Scientist: The target is a DKNYY family protein from Flavobacterium, with this sequence: MKLLLQLLFLFFINFTFSQDYREATILFNDSSSVKGFGEIRNNTIYFKVKQEDNPSKWSYDITKGLLFSGYGYSEKYEYVKFDKNTNPKIMEVVEEGKLTLYKYSKSVYRNNGGIFQNGLTIYSSSSEDLKETFYVKRKNAELATDISFSFKFRSKIYFADCEKIIEKINNGKFNKKNIPEMVYYYNDYCGETEDDTN

The starting minibinder is: QTQDERIQDRSSNLEEAFVNAKTLDQFVEVAEKTTKFVEELQAIRARDGPDDEVDDAIDHMTKFLQKVLDRVKELQ

Computed backbone of the complex, before any changes:
């Protein structure tokens, strides 16, 4: 009986699988890179050269980001500085061009209300959602700009050099829900026309 | 109109008022309206419990308020 319980315990330990990481290339700040397998968790890159290896931890001090390449498509994540007093956060690179568009996603819960009695919560309803925040950055900028917050005002200031975008913000064709479309438009049709000077 | 949409409209209007302000009285008015908005957000949080969108707005508007108050000090 005791020996059987020990064997059962060892069997349950073996059920805690090491999860396979996605095919990825880690990108370092010195422009070097290493192919292997990666995962992103809690603003930290976990990386291994072979799936059977123990992972190493990497962060923004020497690491630019992680390029996933499995499943027939690529996704790039980079550490992005958006505030002088806050450490960089790893974000998805959605578009590159005259502007770079980053997307920061996190799981959030949404309070759907509740019943409160004598300062106690008797009933509470919540749901889990994915919150996406978009940041934009010009090539010469030190910090990325949160364009999702105060969208109508911040986007009009940020895109003031493109009258077509201002018109589309004013008539609602560009709004918080389609920021990527706005950035694609800017990179394709706006910005300086001067770089063609030969 | 959702709660988040109302929050974003008010934050946009306050940020715009700050950029357009020219006089000390106008900056003081922006500060007063921003303070009231933060108090309303804090009341929502107290009533409904923690909410990441409300907490995010409190953080953004508190930092904005400090920027407005700094400008008021510069003009005195």
């Amino acid at each position: 009986m005791k020996l059987l319980l020990q064997l059962l315990f060892l069997f349950f330990i073996n059920f805690t699988f090491s999860q396979d990481y996605r095919e990825a290339t880690i990108l370092f700040n010195d422009s070097s890179s290493v192919k292997g397998f990666g995962e992103i968790r809690n603003n930290t890159i976990y990386f291994k050269v072979k799936q059977e290896d123990n992972p190493s931890k990497w962060s923004y001090d020497i690491t630019k980001g992680l390029l996933f390449s499995g499943y027939g498509y690529s996704e790039k994540y980079e550490y992005v500085k958006f505030d002088k007093n806050t450490n960089p956060k790893i974000m998805e690179v959605v578009e590159e061009g005259k502007l770079t568009l980053y997307k920061y996603s996190k799981s959030v819960y949404r309070n759907n209300g509740g019943i409160f009695q004598n300062g106690l919560t008797i009933y509470s309803s919540s749901s889990e959602d994915l919150k996406e925040t978009f940041y934009v950055k010009r090539k010469n900028a030190e910090l990325a700009t949160d364009i999702s917050f105060s969208f109508k005002f911040r986007s009009k200031i940020y895109f003031a050099d493109c009258e077509k975008i201002i018109e589309k913000i004013n008539n609602g064709k560009f709004n918080k829900k389609n920021i990527p479309e706005m950035v694609y438009y800017y990179n394709d049709y706006c910005g300086e026309t001067e770089d063609d000077t030969n | 109109q959702t709660q988040d949409e109302r929050i974003q409209d008010r934050s946009s209007n306050l940020e715009e008022a700050f950029v357009n302000a020219k006089t000390l009285d106008q900056f003081v008015e922006v500060a007063e309206k921003t303070t009231k908005f933060v108090e309303e957000l804090q009341a929502i949080r107290a009533r409904d419990g923690p909410d990441d969108e409300v907490d995010d707005a409190i953080d953004h508007m508190t930092k904005f308020l400090q920027k407005v108050l700094d400008r008021v000090k510069e003009l005195q």

All structures and binding effects here are predicted by computation, not measured in a laboratory.

What does the first step, E53D in the binder's helix 3, do?

Colleague: Predicted affinity is far higher, so this becomes the reference, the design that further changes build on. Glutamate only rests against target K131, whereas aspartate forms a salt bridge with it, perhaps because the shorter side chain places its charge better. Binder D52 also gains a salt bridge to target K106.

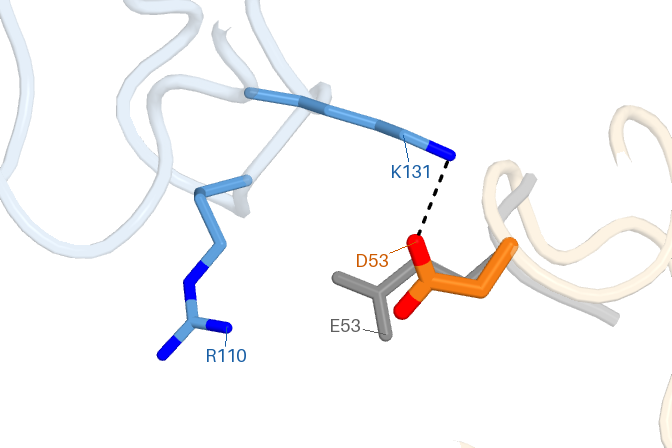
E53D is shown with target R110 and K131, with the old side chain gray, the new one orange and target residues blue. Only one of the repeated predictions is pictured each time, with dashes for its possible hydrogen bonds; a bond that most other predictions lack is treated as absent in the text.

Scientist: What about E15I in helix 1?

Colleague: It comes out far behind in the prediction. On the target, the glutamate hydrogen-bonds to S150, lies against F153 and pairs with R154. Isoleucine cannot supply those polar interactions, a likely cause, though the variant has no reliable pose to inspect.

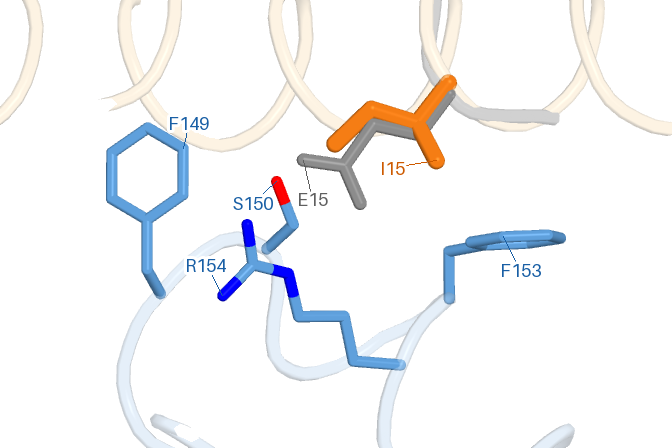
E15I is overlaid on the earlier design's pose, with target F149, S150, F153 and R154.

Scientist: And S11I, a turn earlier?

Colleague: Predicted affinity is much lower. Isoleucine keeps serine's contact with target F149 but has no hydroxyl to bond with target S150. Binder E15, D52 and D56 also lose salt bridges, which new hydrogen bonds elsewhere apparently don't offset.

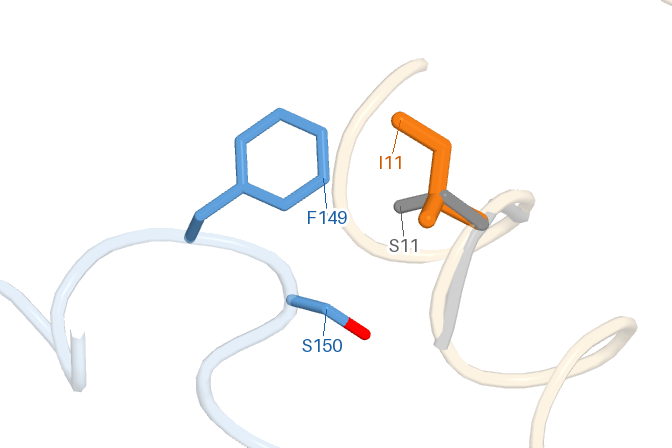
S11I appears with target F149 and S150, the old binder overlaid on the new pose.

Scientist: How does S11E compare with the reference?

Colleague: It also falls far behind in the prediction, and its placement is too uncertain to read contacts from. Both replacements suggest that this spot beside target F149 and S150 suits a small hydrogen-bonding residue.

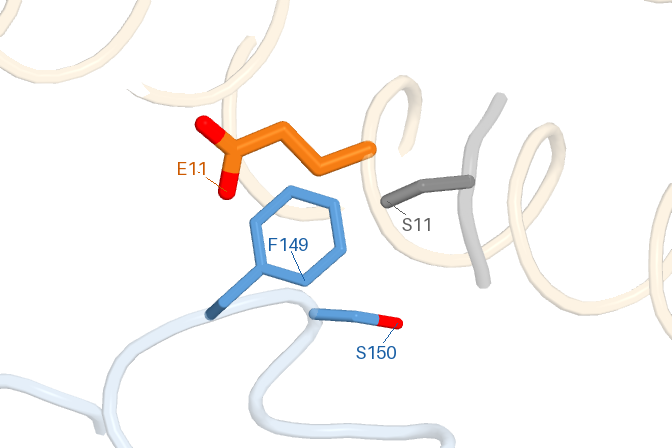
S11E is drawn with target F149 and S150.

Scientist: What happens with H60E in helix 3?

Colleague: Predicted affinity is lower. Histidine hydrogen-bonds to target D146 and touches target F149. Glutamate keeps the F149 contact and gains a salt bridge to target R154, but brings a negative charge close to D146. That repulsion may outweigh the gain.

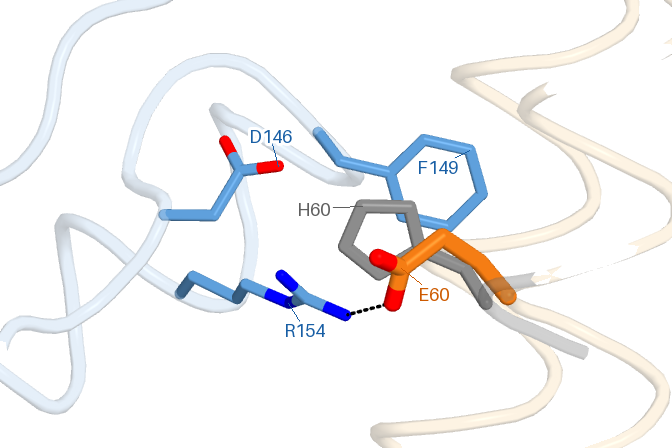
H60E is shown with target D146, F149 and R154.

Scientist: And D52P, where helix 3 begins?

Colleague: It comes out ahead in the prediction and joins D53 in the reference. Proline gives up the salt bridge to target K106, but lies against target R110 as well as V108. The broader packing may help, and proline's rigid ring is often well tolerated at the start of a helix.

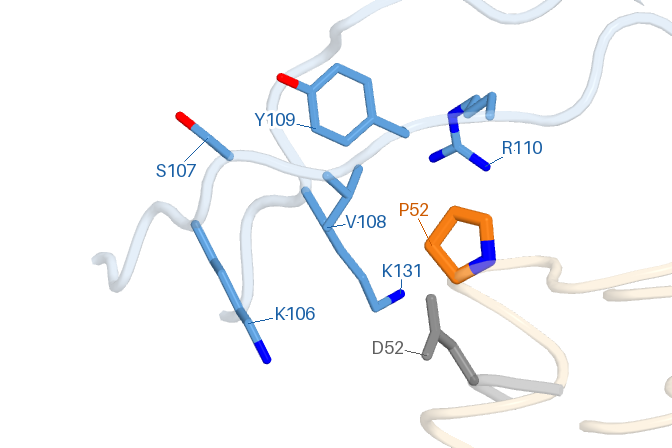
D52P appears with target K106, S107, V108, Y109, R110 and K131.

Scientist: What does S12E do in helix 1?

Colleague: It lowers predicted affinity. Serine hydrogen-bonds to the target backbone at S150 and F153. Glutamate spreads across target S150, K152 and F153 and bonds to the K152 backbone instead, while binder D9 loses its salt bridge to that lysine. The longer side chain seems to disturb a close polar fit.

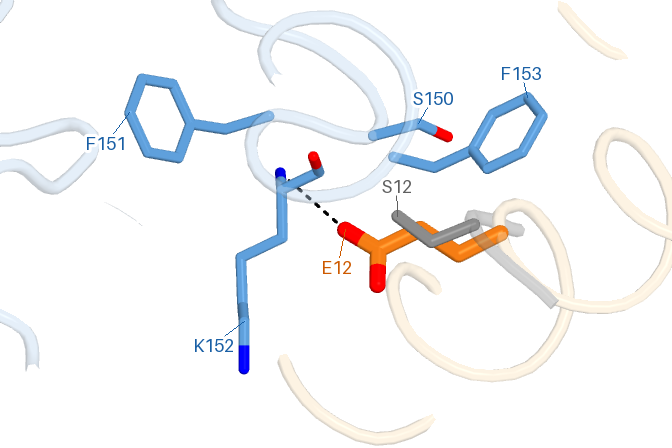
S12E is drawn with target S150, F151, K152 and F153.

Scientist: How about D4N, near the binder's N-terminus?

Colleague: That step lands behind in the prediction. Aspartate forms a salt bridge with target K176, which the neutral asparagine only grazes. The charge probably matters, though binder S12 also loses its bonds to the target backbone.

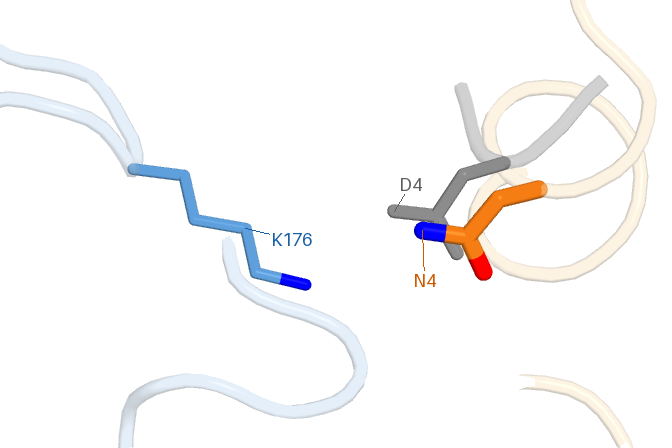
D4N is shown with target K176.

Scientist: What comes of A57Y in helix 3?

Colleague: Predicted affinity is lower. Tyrosine touches target F149, as alanine does, and adds a hydrogen bond to the target's S150 backbone. However, binder Q8 and S11 lose contact with F149, and binder H60 loses its bond to target D146. The large ring may crowd its neighbours.

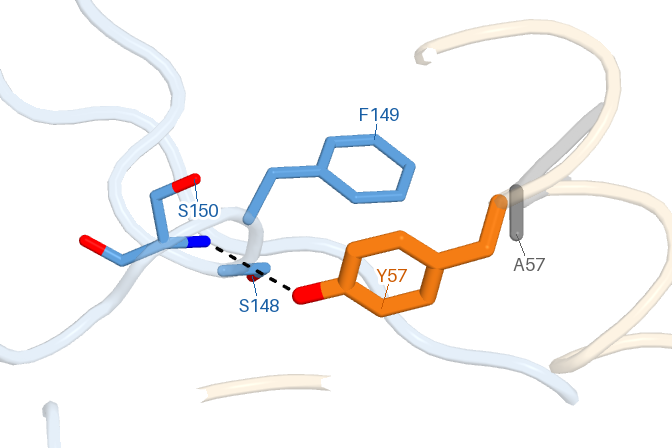
A57Y appears with target S148, F149 and S150.

Scientist: And A57M at the same position?

Colleague: The prediction puts it far behind. Methionine still meets target F149, but again binder S11 loses that contact and binder H60 its hydrogen bond. Both results suggest there is little room here, though size alone doesn't explain why methionine fares worse.

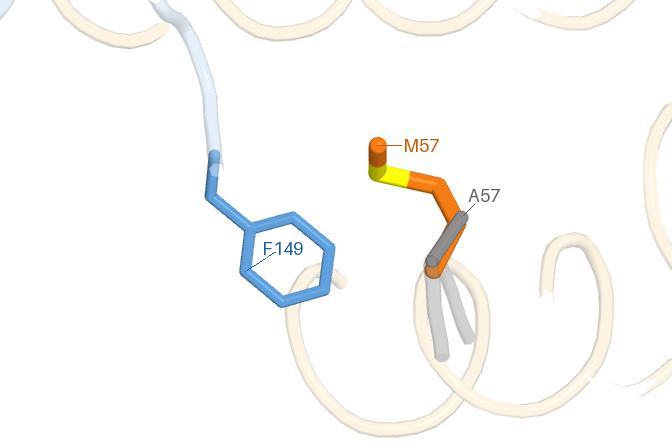
A57M is drawn with target F149.

Scientist: What about D56R, next door?

Colleague: Predicted affinity is far lower. Aspartate sits against target K131. Arginine reaches target T133, S148 and F149 and pairs with D146, but its positive charge ends up near target K131 and K176. Repulsion from those lysines plausibly costs more than the added contacts return.

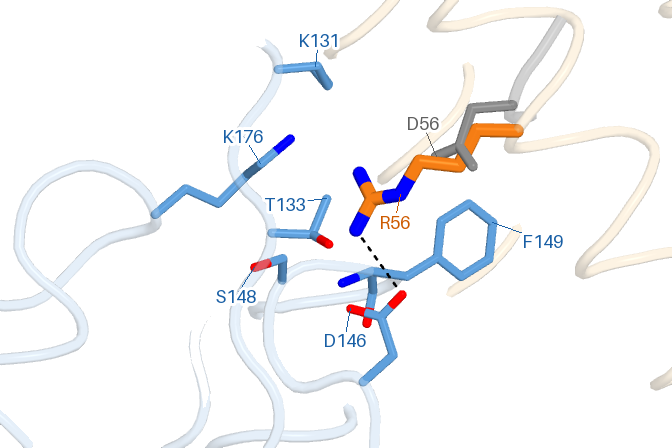
D56R is shown with target K131, T133, D146, S148, F149 and K176.

Scientist: How does G49S fare, in the loop before helix 3?

Colleague: It comes out behind in the prediction. Glycine only brushes target N111, while serine rests against it and forms a hydrogen bond. Binder S12 loses its bond to the target's F153 backbone, but the local contacts don't explain the decline.

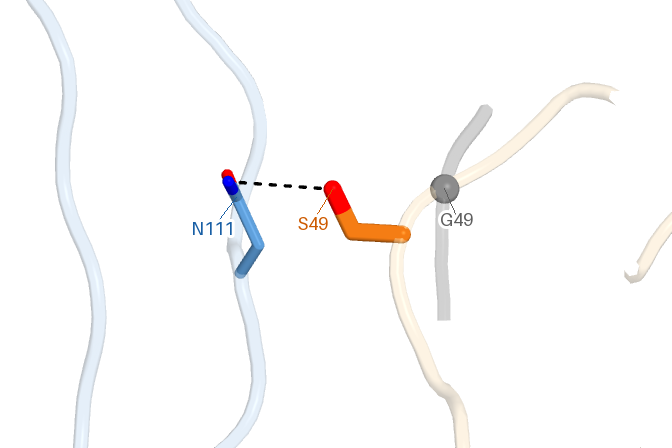
G49S appears with target N111.

Scientist: And D48N, at the end of helix 2?

Colleague: Predicted affinity is essentially unchanged, and the reference keeps D48. Either residue bonds to target N111 through its own backbone, which may be why the swap matters little.

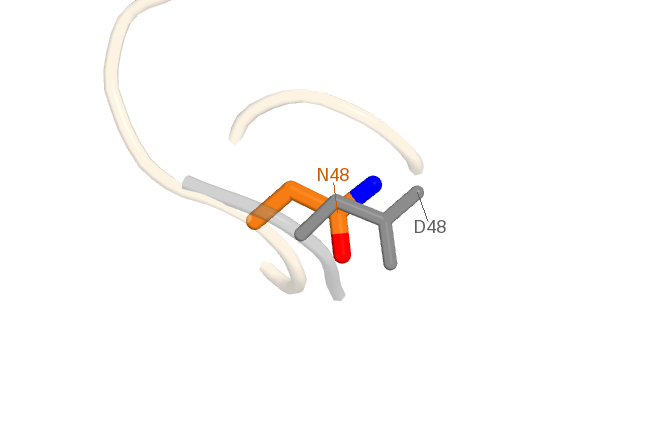
D48N is shown with no target residue near enough to draw.

Scientist: Back in helix 1, what does S12H do?

Colleague: It falls far behind in the prediction. Histidine leans on target K152 and F153 and keeps the bond to the F153 backbone, but serine's bonds to target S150 disappear, as does the one from binder S11. As with glutamate, a larger residue appears to upset the surrounding polar contacts.

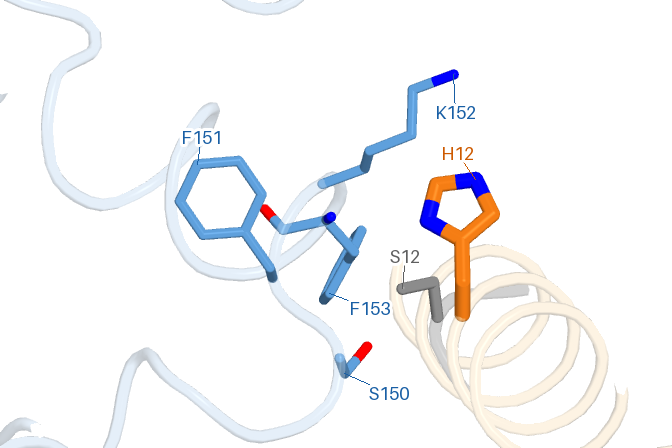
S12H is drawn with target S150, F151, K152 and F153.

Scientist: What about D9S in the same helix?

Colleague: This change lowers predicted affinity. Aspartate pairs with target K152, whereas serine finds no lasting partner, and binder S11 loses its bond to target S150. The missing salt bridge is the simplest explanation.

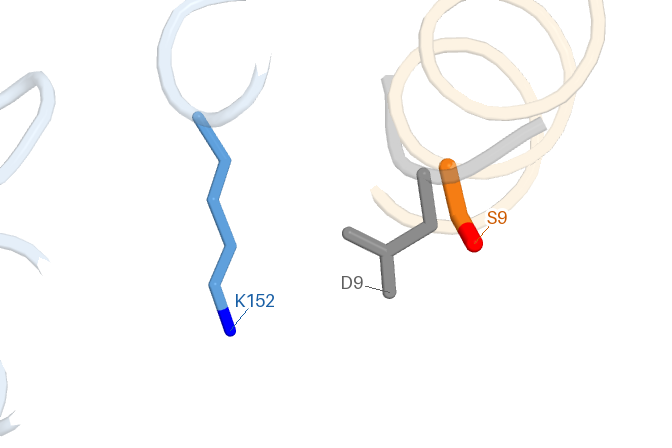
D9S is shown with target K152.

Scientist: And V19H, farther along helix 1?

Colleague: Predicted affinity is higher, so H19 enters the reference. Valine touches only target F153, while histidine reaches target I157 too. Its ring may cover more of this hydrophobic patch, enough to offset binder S12 losing its bond to the F153 backbone.

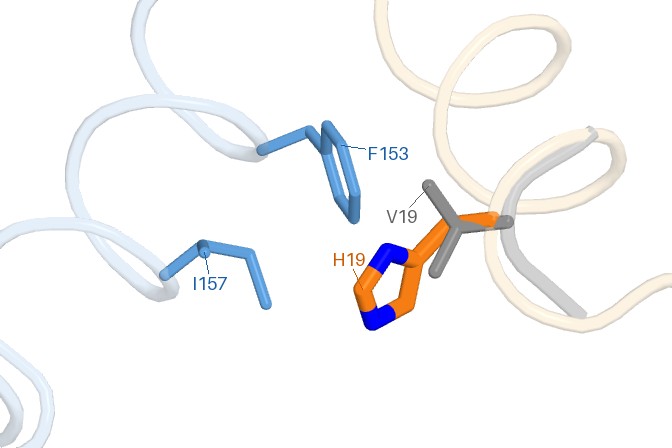
V19H appears with target F153 and I157.

Scientist: How does E15I fare on this reference?

Colleague: Again it comes out far behind in the prediction. Isoleucine stays against target F153 but loses the hydrogen bond to target S150 and the salt bridge to target R154. Binder S11 and S12 lose bonds to S150 as well, suggesting that glutamate helps hold this polar cluster together.

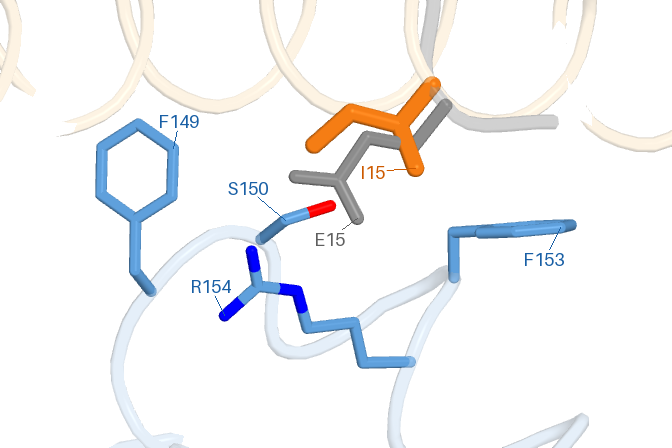
E15I is drawn with target F149, S150, F153 and R154.

Scientist: Which design is best overall?

Colleague: The one carrying E53D, D52P and V19H, with far higher predicted affinity than the start and a confidently modelled interface. Its sequence is: QTQDERIQDRSSNLEEAFHNAKTLDQFVEVAEKTTKFVEELQAIRARDGPDPDVDDAIDHMTKFLQKVLDRVKELQ

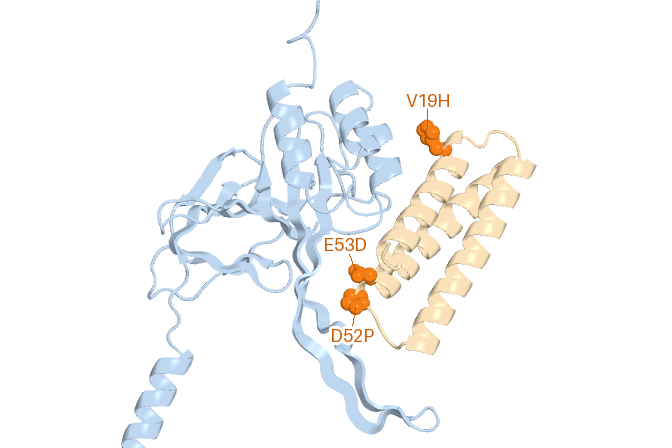
The final complex has the target pale blue, the binder pale orange and the side chains that differ from the start as orange spheres.

Scientist: So what does this target want from a binder?

Colleague: The predictions favor a close fit around target F149, supplied by binder Q8, S11, A57, H60 and M61, and hydrogen bonds to target S150 from binder Q8, S11, S12 and E15. Small residues suit this centre, with serine at 11 and 12 and alanine at 57. At the edges, they favor histidine at 19 against target F153 and I157, and proline at 52 against target V108 and R110.

They also favor acidic side chains facing the target's positive charges: binder D4 with K176, D9 with K152, E15 with R154, and D53 with R110 and K131. They argue against removing the charge at binder positions 4, 9 or 15, adding bulk at 11, 12 or 57, swapping the loop's G49 for serine, and setting like charges together with arginine at 56 or glutamate at 60, even when a change brings extra contacts.